The target is the small ribosomal subunit protein bS6 from Cyanobacteriota.

Target sequence: MTHDPYYETMYILRPDIPEEEVESHLTKYRDMLVEAGAEVLDNQMRGKRRLAYPIAKHKEGIYVQLSHNGDGQHVAVLEKAMRLSEDVIRYLTVKQEGPLPAPRVMPGSEAAQQQQAEAAASAD

Starting nanobody, numbered sequentially along the chain: QLQLVESGGGLVQAGGSMRLSCAASRNSLFDYTGWHRQAPGKQRELVAKIILGVITYADSVKGRFTISRDNTKNTVYLQMNSLKVEDTAVYYCAAITAEDNTLYWGQGTQVTVSS

This is the structural model for those sequences.
Amino acid sequence: MTHDPYYETMYILRPDIPEEEVESHLTKYRDMLVEAGAEVLDNQMRGKRRLAYPIAKHKEGIYVQLSHNGDGQHVAVLEKAMRLSEDVIRYLTVKQEGPLPAPRVMPGSEAAQQQQAEAAASAD
Amino acid sequence: QLQLVESGGGLVQAGGSMRLSCAASRNSLFDYTGWHRQAPGKQRELVAKIILGVITYADSVKGRFTISRDNTKNTVYLQMNSLKVEDTAVYYCAAITAEDNTLYWGQGTQVTVSS
């Protein structure tokens, strides 16, 4: 078990974004971190959730958790890309004390079931 | 300046329960709230956190601890159940406000779990 610190970025996409575009963002930011020499520790879609407060008149958003590590300069690269995106309505990066938690998504969880149901519905 | 004040710590027997509170000195929107702990001679570690409303727990406390927030009282809680001697530590709350993106820390509250 390691107590090494790491970076966690939570970002929120606008709620009306097509599902294919959500997956494109997950891939884009992961690849961007790797190209910047960072290690990607976790890349989890958390699904559509109510915002703690409205952002640009949205009351919901699509949440993505991205845990990563590097020399610190990789954070500036990531956050610049998110700041320039028209689809990212909020992001926050925290340098987190360890240990890194195991991935939370479990087979059969309510969040995973809702995401699977939404994905199946949108496939039509 | 935002001040965070922890309370609710003390001595408790193994298997027992305790609730910690973290009161903020002013009403604010928090993008991050978290509980951290430091046992003697060890590094401080994350216990539980809320990032933009998303809750995560350290593996060592999953199923036993619950983080929550009462927006009307500007207070974050840590409910600790099934306490173990290994949970003995100083517990700190931490927060980042939406207004200034500064990480604030409380002064800590001691939790001692006796066997």
């Amino acid at each position: 078990m390691t107590h090494d610190p790491y970076y966690e970025t939570m970002y929120i996409l606008r709620p009306d974004i097509p599902e294919e575009e959500v997956e494109s963002h997950l891939t884009k930011y992961r690849d961007m971190l790797v190209e910047a020499g960072a290690e990607v520790l976790d890349n989890q879609m958390r699904g559509k959730r109510r915002l703690a407060y409205p952002i640009a008149k949205h009351k919901e958003g699509i949440y993505v958790q991205l845990s990563h590590n590097g020399d610190g300069q990789h954070v500036a690269v990531l956050e610049k890309a998110m700041r320039l995106s028209e689809d990212v309505i909020r992001y926050l990066t925290v340098k987190q004390e360890g240990p890194l938690p195991a991935p939370r998504v479990m087979p059969g969880s309510e969040a995973a079931q809702q995401q699977q149901a939404e994905a199946a519905a949108s496939a039509d | 300046q935002l001040q965070l004040v922890e309370s609710g710590g003390g001595l408790v027997q193994a298997g027992g329960s305790m609730r910690l509170s973290c009161a903020a000195s002013r009403n604010s929107l928090f993008d991050y709230t978290g509980w951290h702990r430091q046992a003697p001679g060890k590094q401080r570690e994350l216990v539980a956190k809320i990032i933009l409303g998303v809750i995560t727990y350290a593996d060592s406390v999953k199923g036993r601890f619950t983080i929550s927030r009462d927006n009307t009282k500007n207070t974050v809680y840590l409910q600790m159940n099934s306490l173990k001697v290994e949970d003995t530590a100083v517990y700190y709350c931490a927060a980042i406000t939406a207004e200034d993106n500064t990480l604030y820390w409380g002064q800590g509250t001691q939790v001692t779990v006796s066997s």

All structures and binding effects here are computed predictions, not experimental measurements.

Problem: The binder's Y32 rests on target V94 and hydrogen-bonds to Q96, while its L52 sits against target M10, I12, R90 and L92. What does Y32F+L52F do?

Solution: The pair scores below the parent, the best design so far. F52 adds packing against target Y63 and Y91, but F32 lacks the hydroxyl that bonded to Q96. That loss may matter, though either mutation could be responsible.

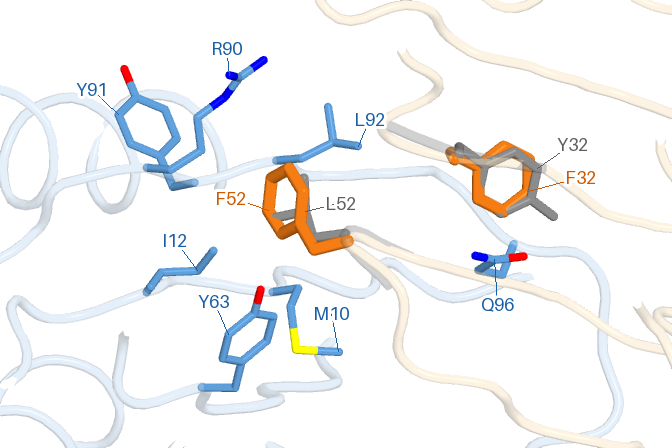
Y32F+L52F by target M10, I12, Y63, R90 and Q96, with old side chains gray, new ones orange and target residues blue. In every panel, a dashed line is a polar contact in that particular model; the description keeps to bonds found in a majority of the models.

Problem: Binder L29 leans on target Y53, and Y32 meets target V94 and Q96. How does L29G+Y32F fare?

Solution: It is predicted to bind more weakly. Glycine gives up Y53, F32 loses the Q96 bond, and hydrogen bonds elsewhere disappear too. Both mutations may contribute.

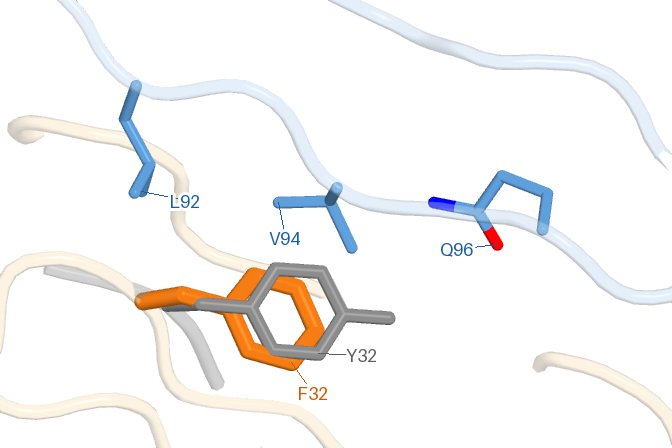
Y32F beside target L92, V94 and Q96.

Problem: Binder V54, in CDR2, nestles against target M10, R46, R49 and Y63. What if it changes along with Y32, the partner of target V94 and Q96, in Y32V+V54I?

Solution: This step scores far below the parent. The model cannot place the binder reliably, so there are no contacts to explain the drop.

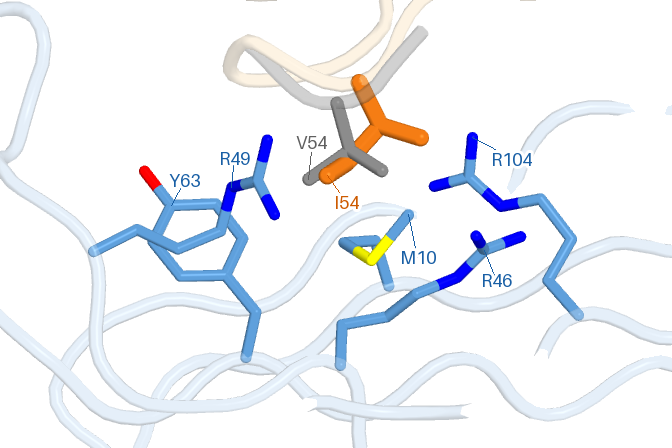
V54I among target M10, R46, R49 and Y63.

Problem: Binder I51, also in CDR2, lies against E8 and M10 on a target strand. What comes of I51N?

Solution: The mutant is predicted to bind more tightly and becomes the parent. N51 hydrogen-bonds to E8, although bonds to target H3 and Y6 vanish elsewhere. An amide may suit the charged neighbor better than isoleucine does.

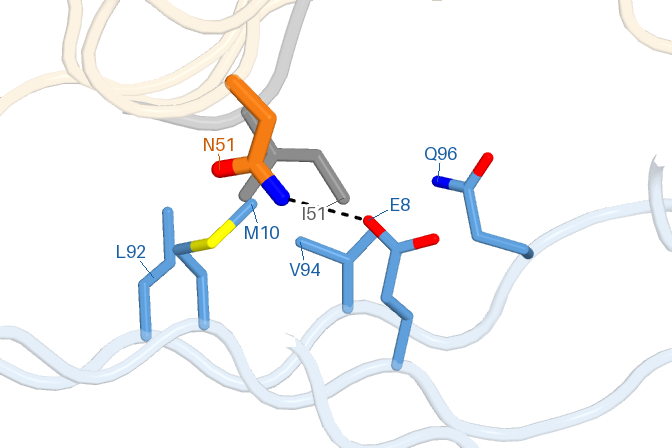
I51N near target E8, M10, L92 and V94.

Problem: Binder T56 only grazes target loop residues P101 and R104. What is the effect of T56D?

Solution: It is computed to be favorable and is carried forward. D56 forms a salt bridge with target R46, which probably outweighs lost contacts such as those between binder K49 and target Q96.

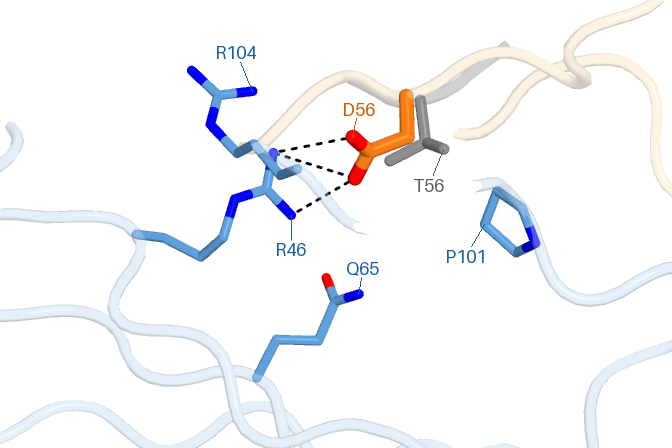
T56D with target R46, Q65, P101 and R104.

Problem: Binder N51 now bonds to target E8 and touches M10. Does N51V make a difference?

Solution: It scores about level with the parent, so N51 stays. Valine keeps M10 and drops the E8 bond, suggesting that this bond is dispensable.

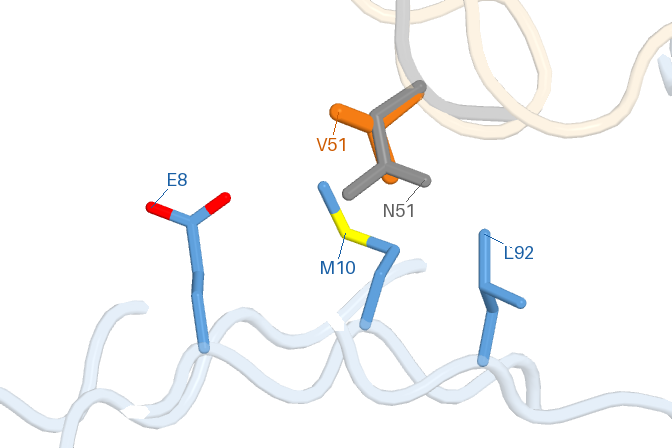
N51V next to target E8, M10 and L92.

Problem: Binder G53, in CDR2, has no lasting contact with the target. What happens with G53D?

Solution: The mutation is predicted to destabilize the complex greatly. D53 hydrogen-bonds to target Y63 and the backbone of target A52, while binder D56 ends up near the like-charged target E8. Confining a charge here, or losing glycine's backbone freedom, may cost more than the new bonds return.

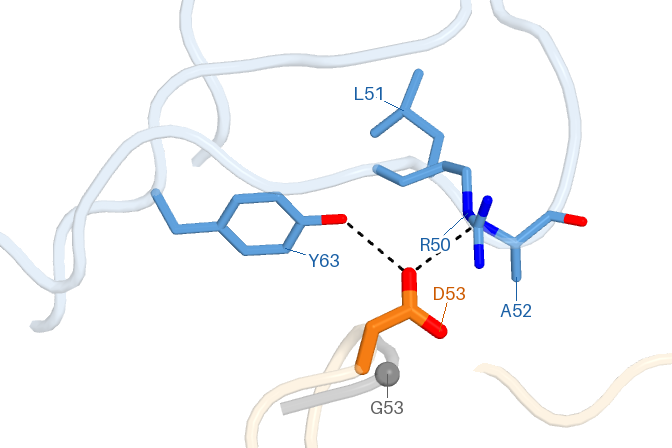
G53D alongside target R50, L51, A52 and Y63.

Problem: Binder Y32 engages target V94 and Q96, and binder N51 engages target E8 and M10. Where does Y32F+N51S land?

Solution: It scores far below the parent. F32 touches V94 and Q96 without a hydrogen bond, and S51 hardly reaches the target. Loosening both sites together may explain the fall.

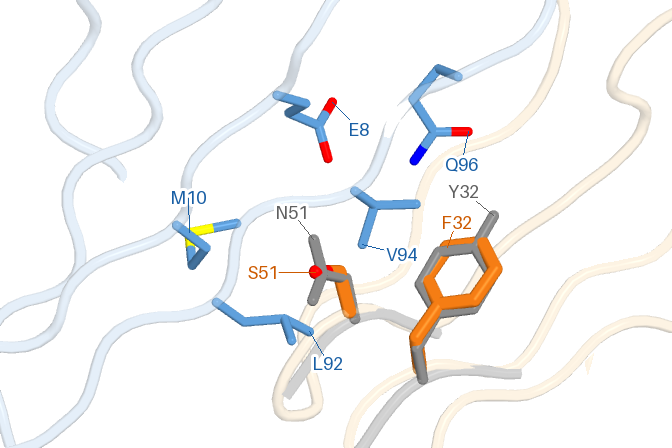
Y32F+N51S facing target E8, M10, V94 and Q96.

Problem: Binder K49 makes a salt bridge with target E8, and V54 rests on target M10, R49 and Y63. What about K49Y+V54E?

Solution: The pair is computed to be strongly unfavorable, and no dependable binding geometry emerges. Removing a salt bridge while putting a charge beside M10 is a plausible cause, but no contacts confirm it.

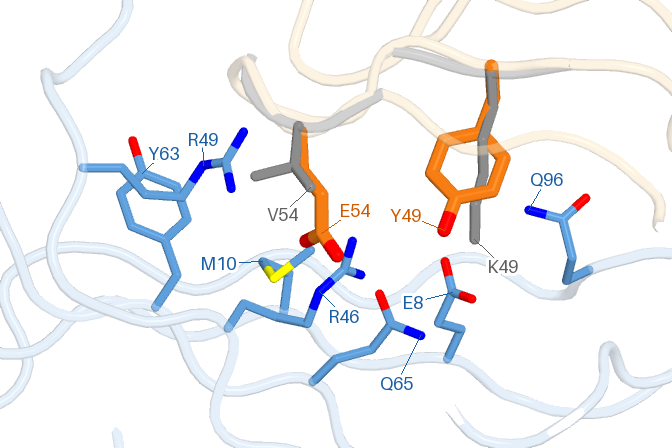
K49Y+V54E laid onto the parent's pose, near target E8, M10, R46, R49 and Y63.

Problem: Binder N101, in CDR3, just brushes target L92. What does N101R change?

Solution: Predicted binding is essentially unchanged, and the parent stays. R101 lies against L92 and bonds to the backbone of target Y91, but repulsion from target R90 may cancel those gains.

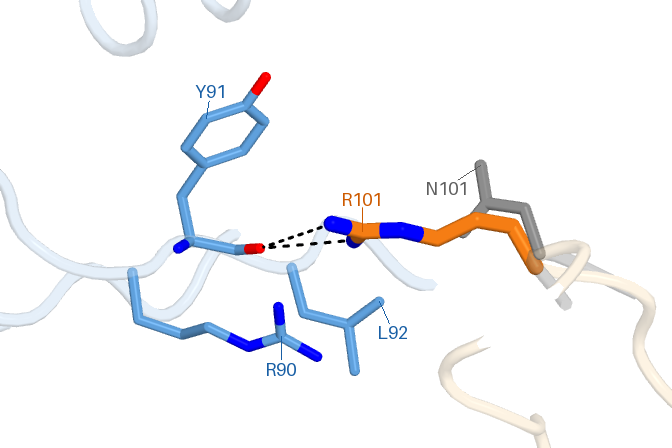
N101R by target R90, Y91 and L92.

Problem: Binder L29 now only skims target Y53, while N51 bonds to target E8 and touches M10. How does L29I+N51M compare?

Solution: This step is predicted to stabilize the complex, and both mutations join the parent. I29 settles against Y53, and M51 spans target E8, M10, L92 and V94. Broader nonpolar packing probably helps, even with binder D56 now near E8, though neither mutation is tested alone.

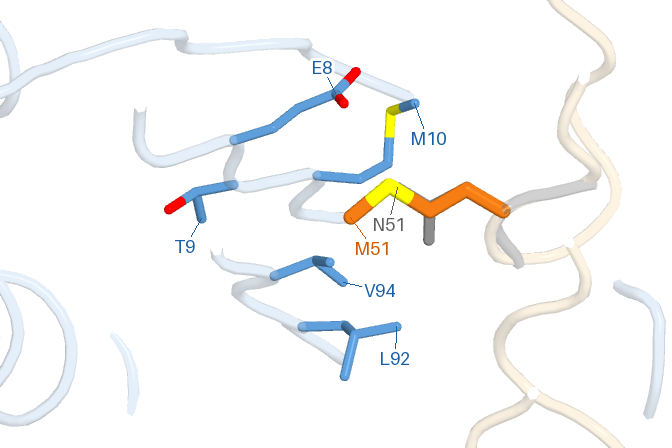
N51M with target E8, M10, L92 and V94.

Problem: Binder I29 contacts target Y53, and L52 covers target M10, I12, R90 and L92. What follows from I29M+L52D?

Solution: The variant is predicted to bind much more weakly. M29 still meets Y53. D52 gains a salt bridge with R90 but abandons M10, I12 and L92, and uncovering that hydrophobic patch seems the likelier cause.

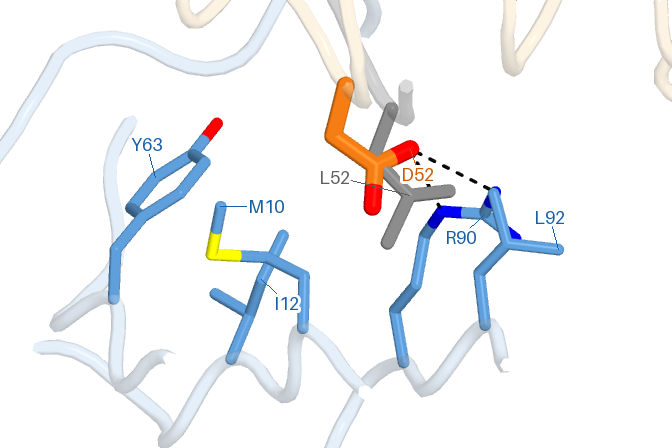
L52D amid target M10, I12, Y63, R90 and L92.

Problem: Binder I96, in CDR3, makes glancing contact with target L92 and V94. How does I96W do?

Solution: It scores below the parent. Tryptophan does rest against L92, so the contacts leave the result unexplained. Its bulk may be hard to accommodate.

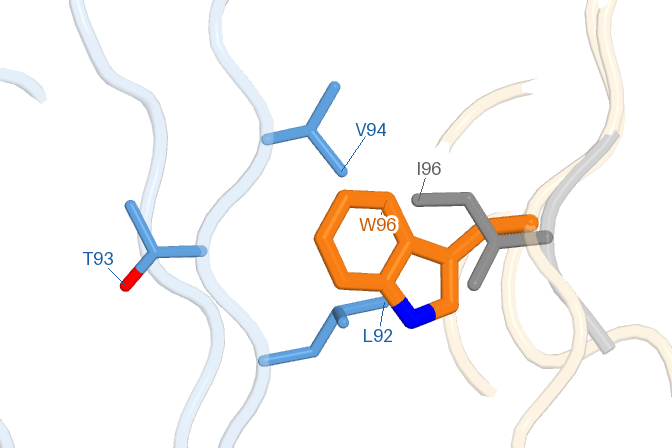
I96W near target L92, T93 and V94.

Problem: Binder K49 still pairs its charge with target E8. What does K49Y do alone?

Solution: The change is computed to be unfavorable. Y49 touches E8 and hydrogen-bonds to it and to target Q65, but these neutral bonds apparently cannot replace the salt bridge.

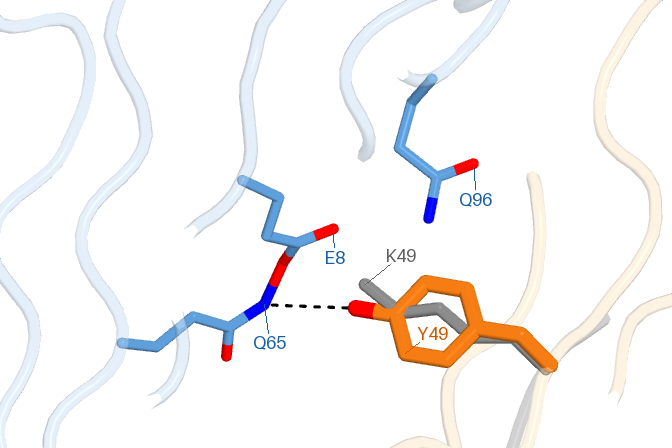
K49Y beside target E8, Q65 and Q96.

Problem: Binder Y32 holds target V94 and Q96, while I96 lightly touches target L92 and V94. What is the result of Y32H+I96V?

Solution: Much weaker binding is predicted. H32 keeps tyrosine's contacts, but V96 loses touch with the target, and packing on target Y53, Q96 and I12 disappears elsewhere. The interface may have shifted as a whole.

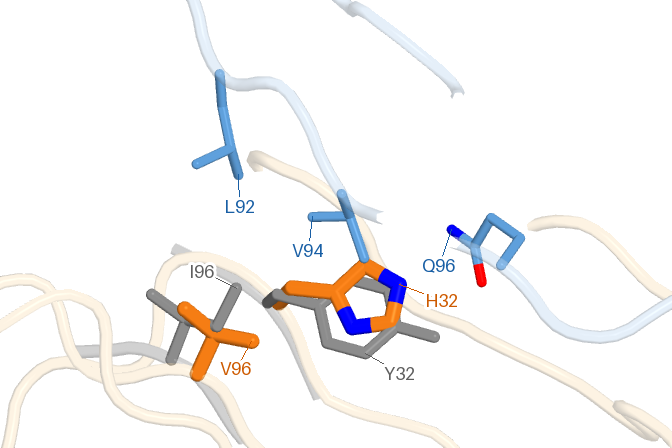
Y32H+I96V opposite target L92, V94 and Q96.

Problem: In this parent, binder N101 has no persistent target contact. What does N101F bring?

Solution: It scores about the same and is not kept. F101 finds no steady partner either, which probably explains the indifference.

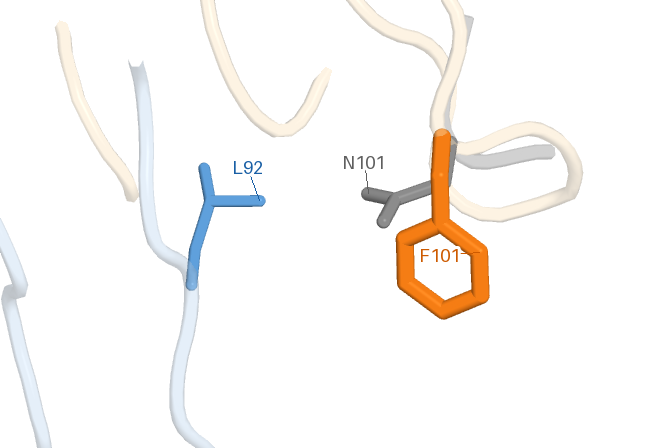
N101F with target L92.

The best design overall carries L29I+I51M+T56D. It scores far above the start, and its interface is predicted with confidence.

Final sequence: QLQLVESGGGLVQAGGSMRLSCAASRNSIFDYTGWHRQAPGKQRELVAKIMLGVIDYADSVKGRFTISRDNTKNTVYLQMNSLKVEDTAVYYCAAITAEDNTLYWGQGTQVTVSS

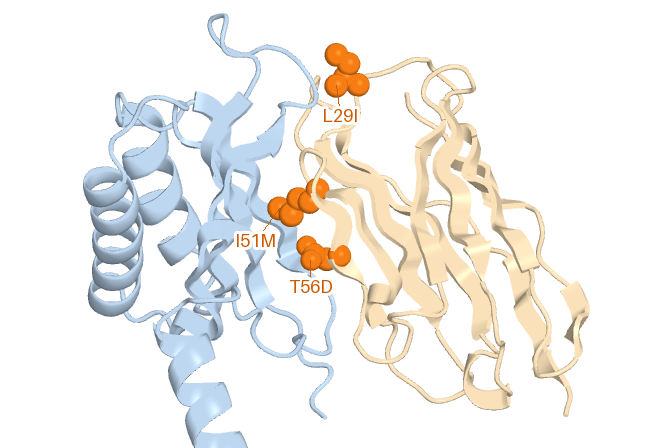
The final complex, with the target pale blue, the binder pale orange and the side chains of L29I+I51M+T56D as orange spheres.

The predictions favor a binder that covers the nonpolar face of the target's strands, at M10, I12, L92 and V94. CDR2 does much of this with a long, flexible M51 and hydrophobic L52 and V54. In CDR1, I29 rests on target Y53, D31 pairs with target R90, and Y32 meets target V94 and Q96. Every replacement of Y32 scores lower, although each comes with a second mutation.

Around that patch, the predictions favor complementary charges: binder K49 with target E8, binder D56 with target R46 and R104, and binder R44 with target E97. Framework residues H36, L46 and D59 add hydrogen bonds to the target's loop at E97, G98 and A102, though no step varies them.

The predictions argue against acidic side chains at binder positions 52 to 54, most directly at G53, and against tyrosine at 49 or tryptophan at 96. Position 101 tolerates arginine or phenylalanine without benefit. Extra contacts alone are a poor guide, since several variants that gain them are still predicted to bind more weakly.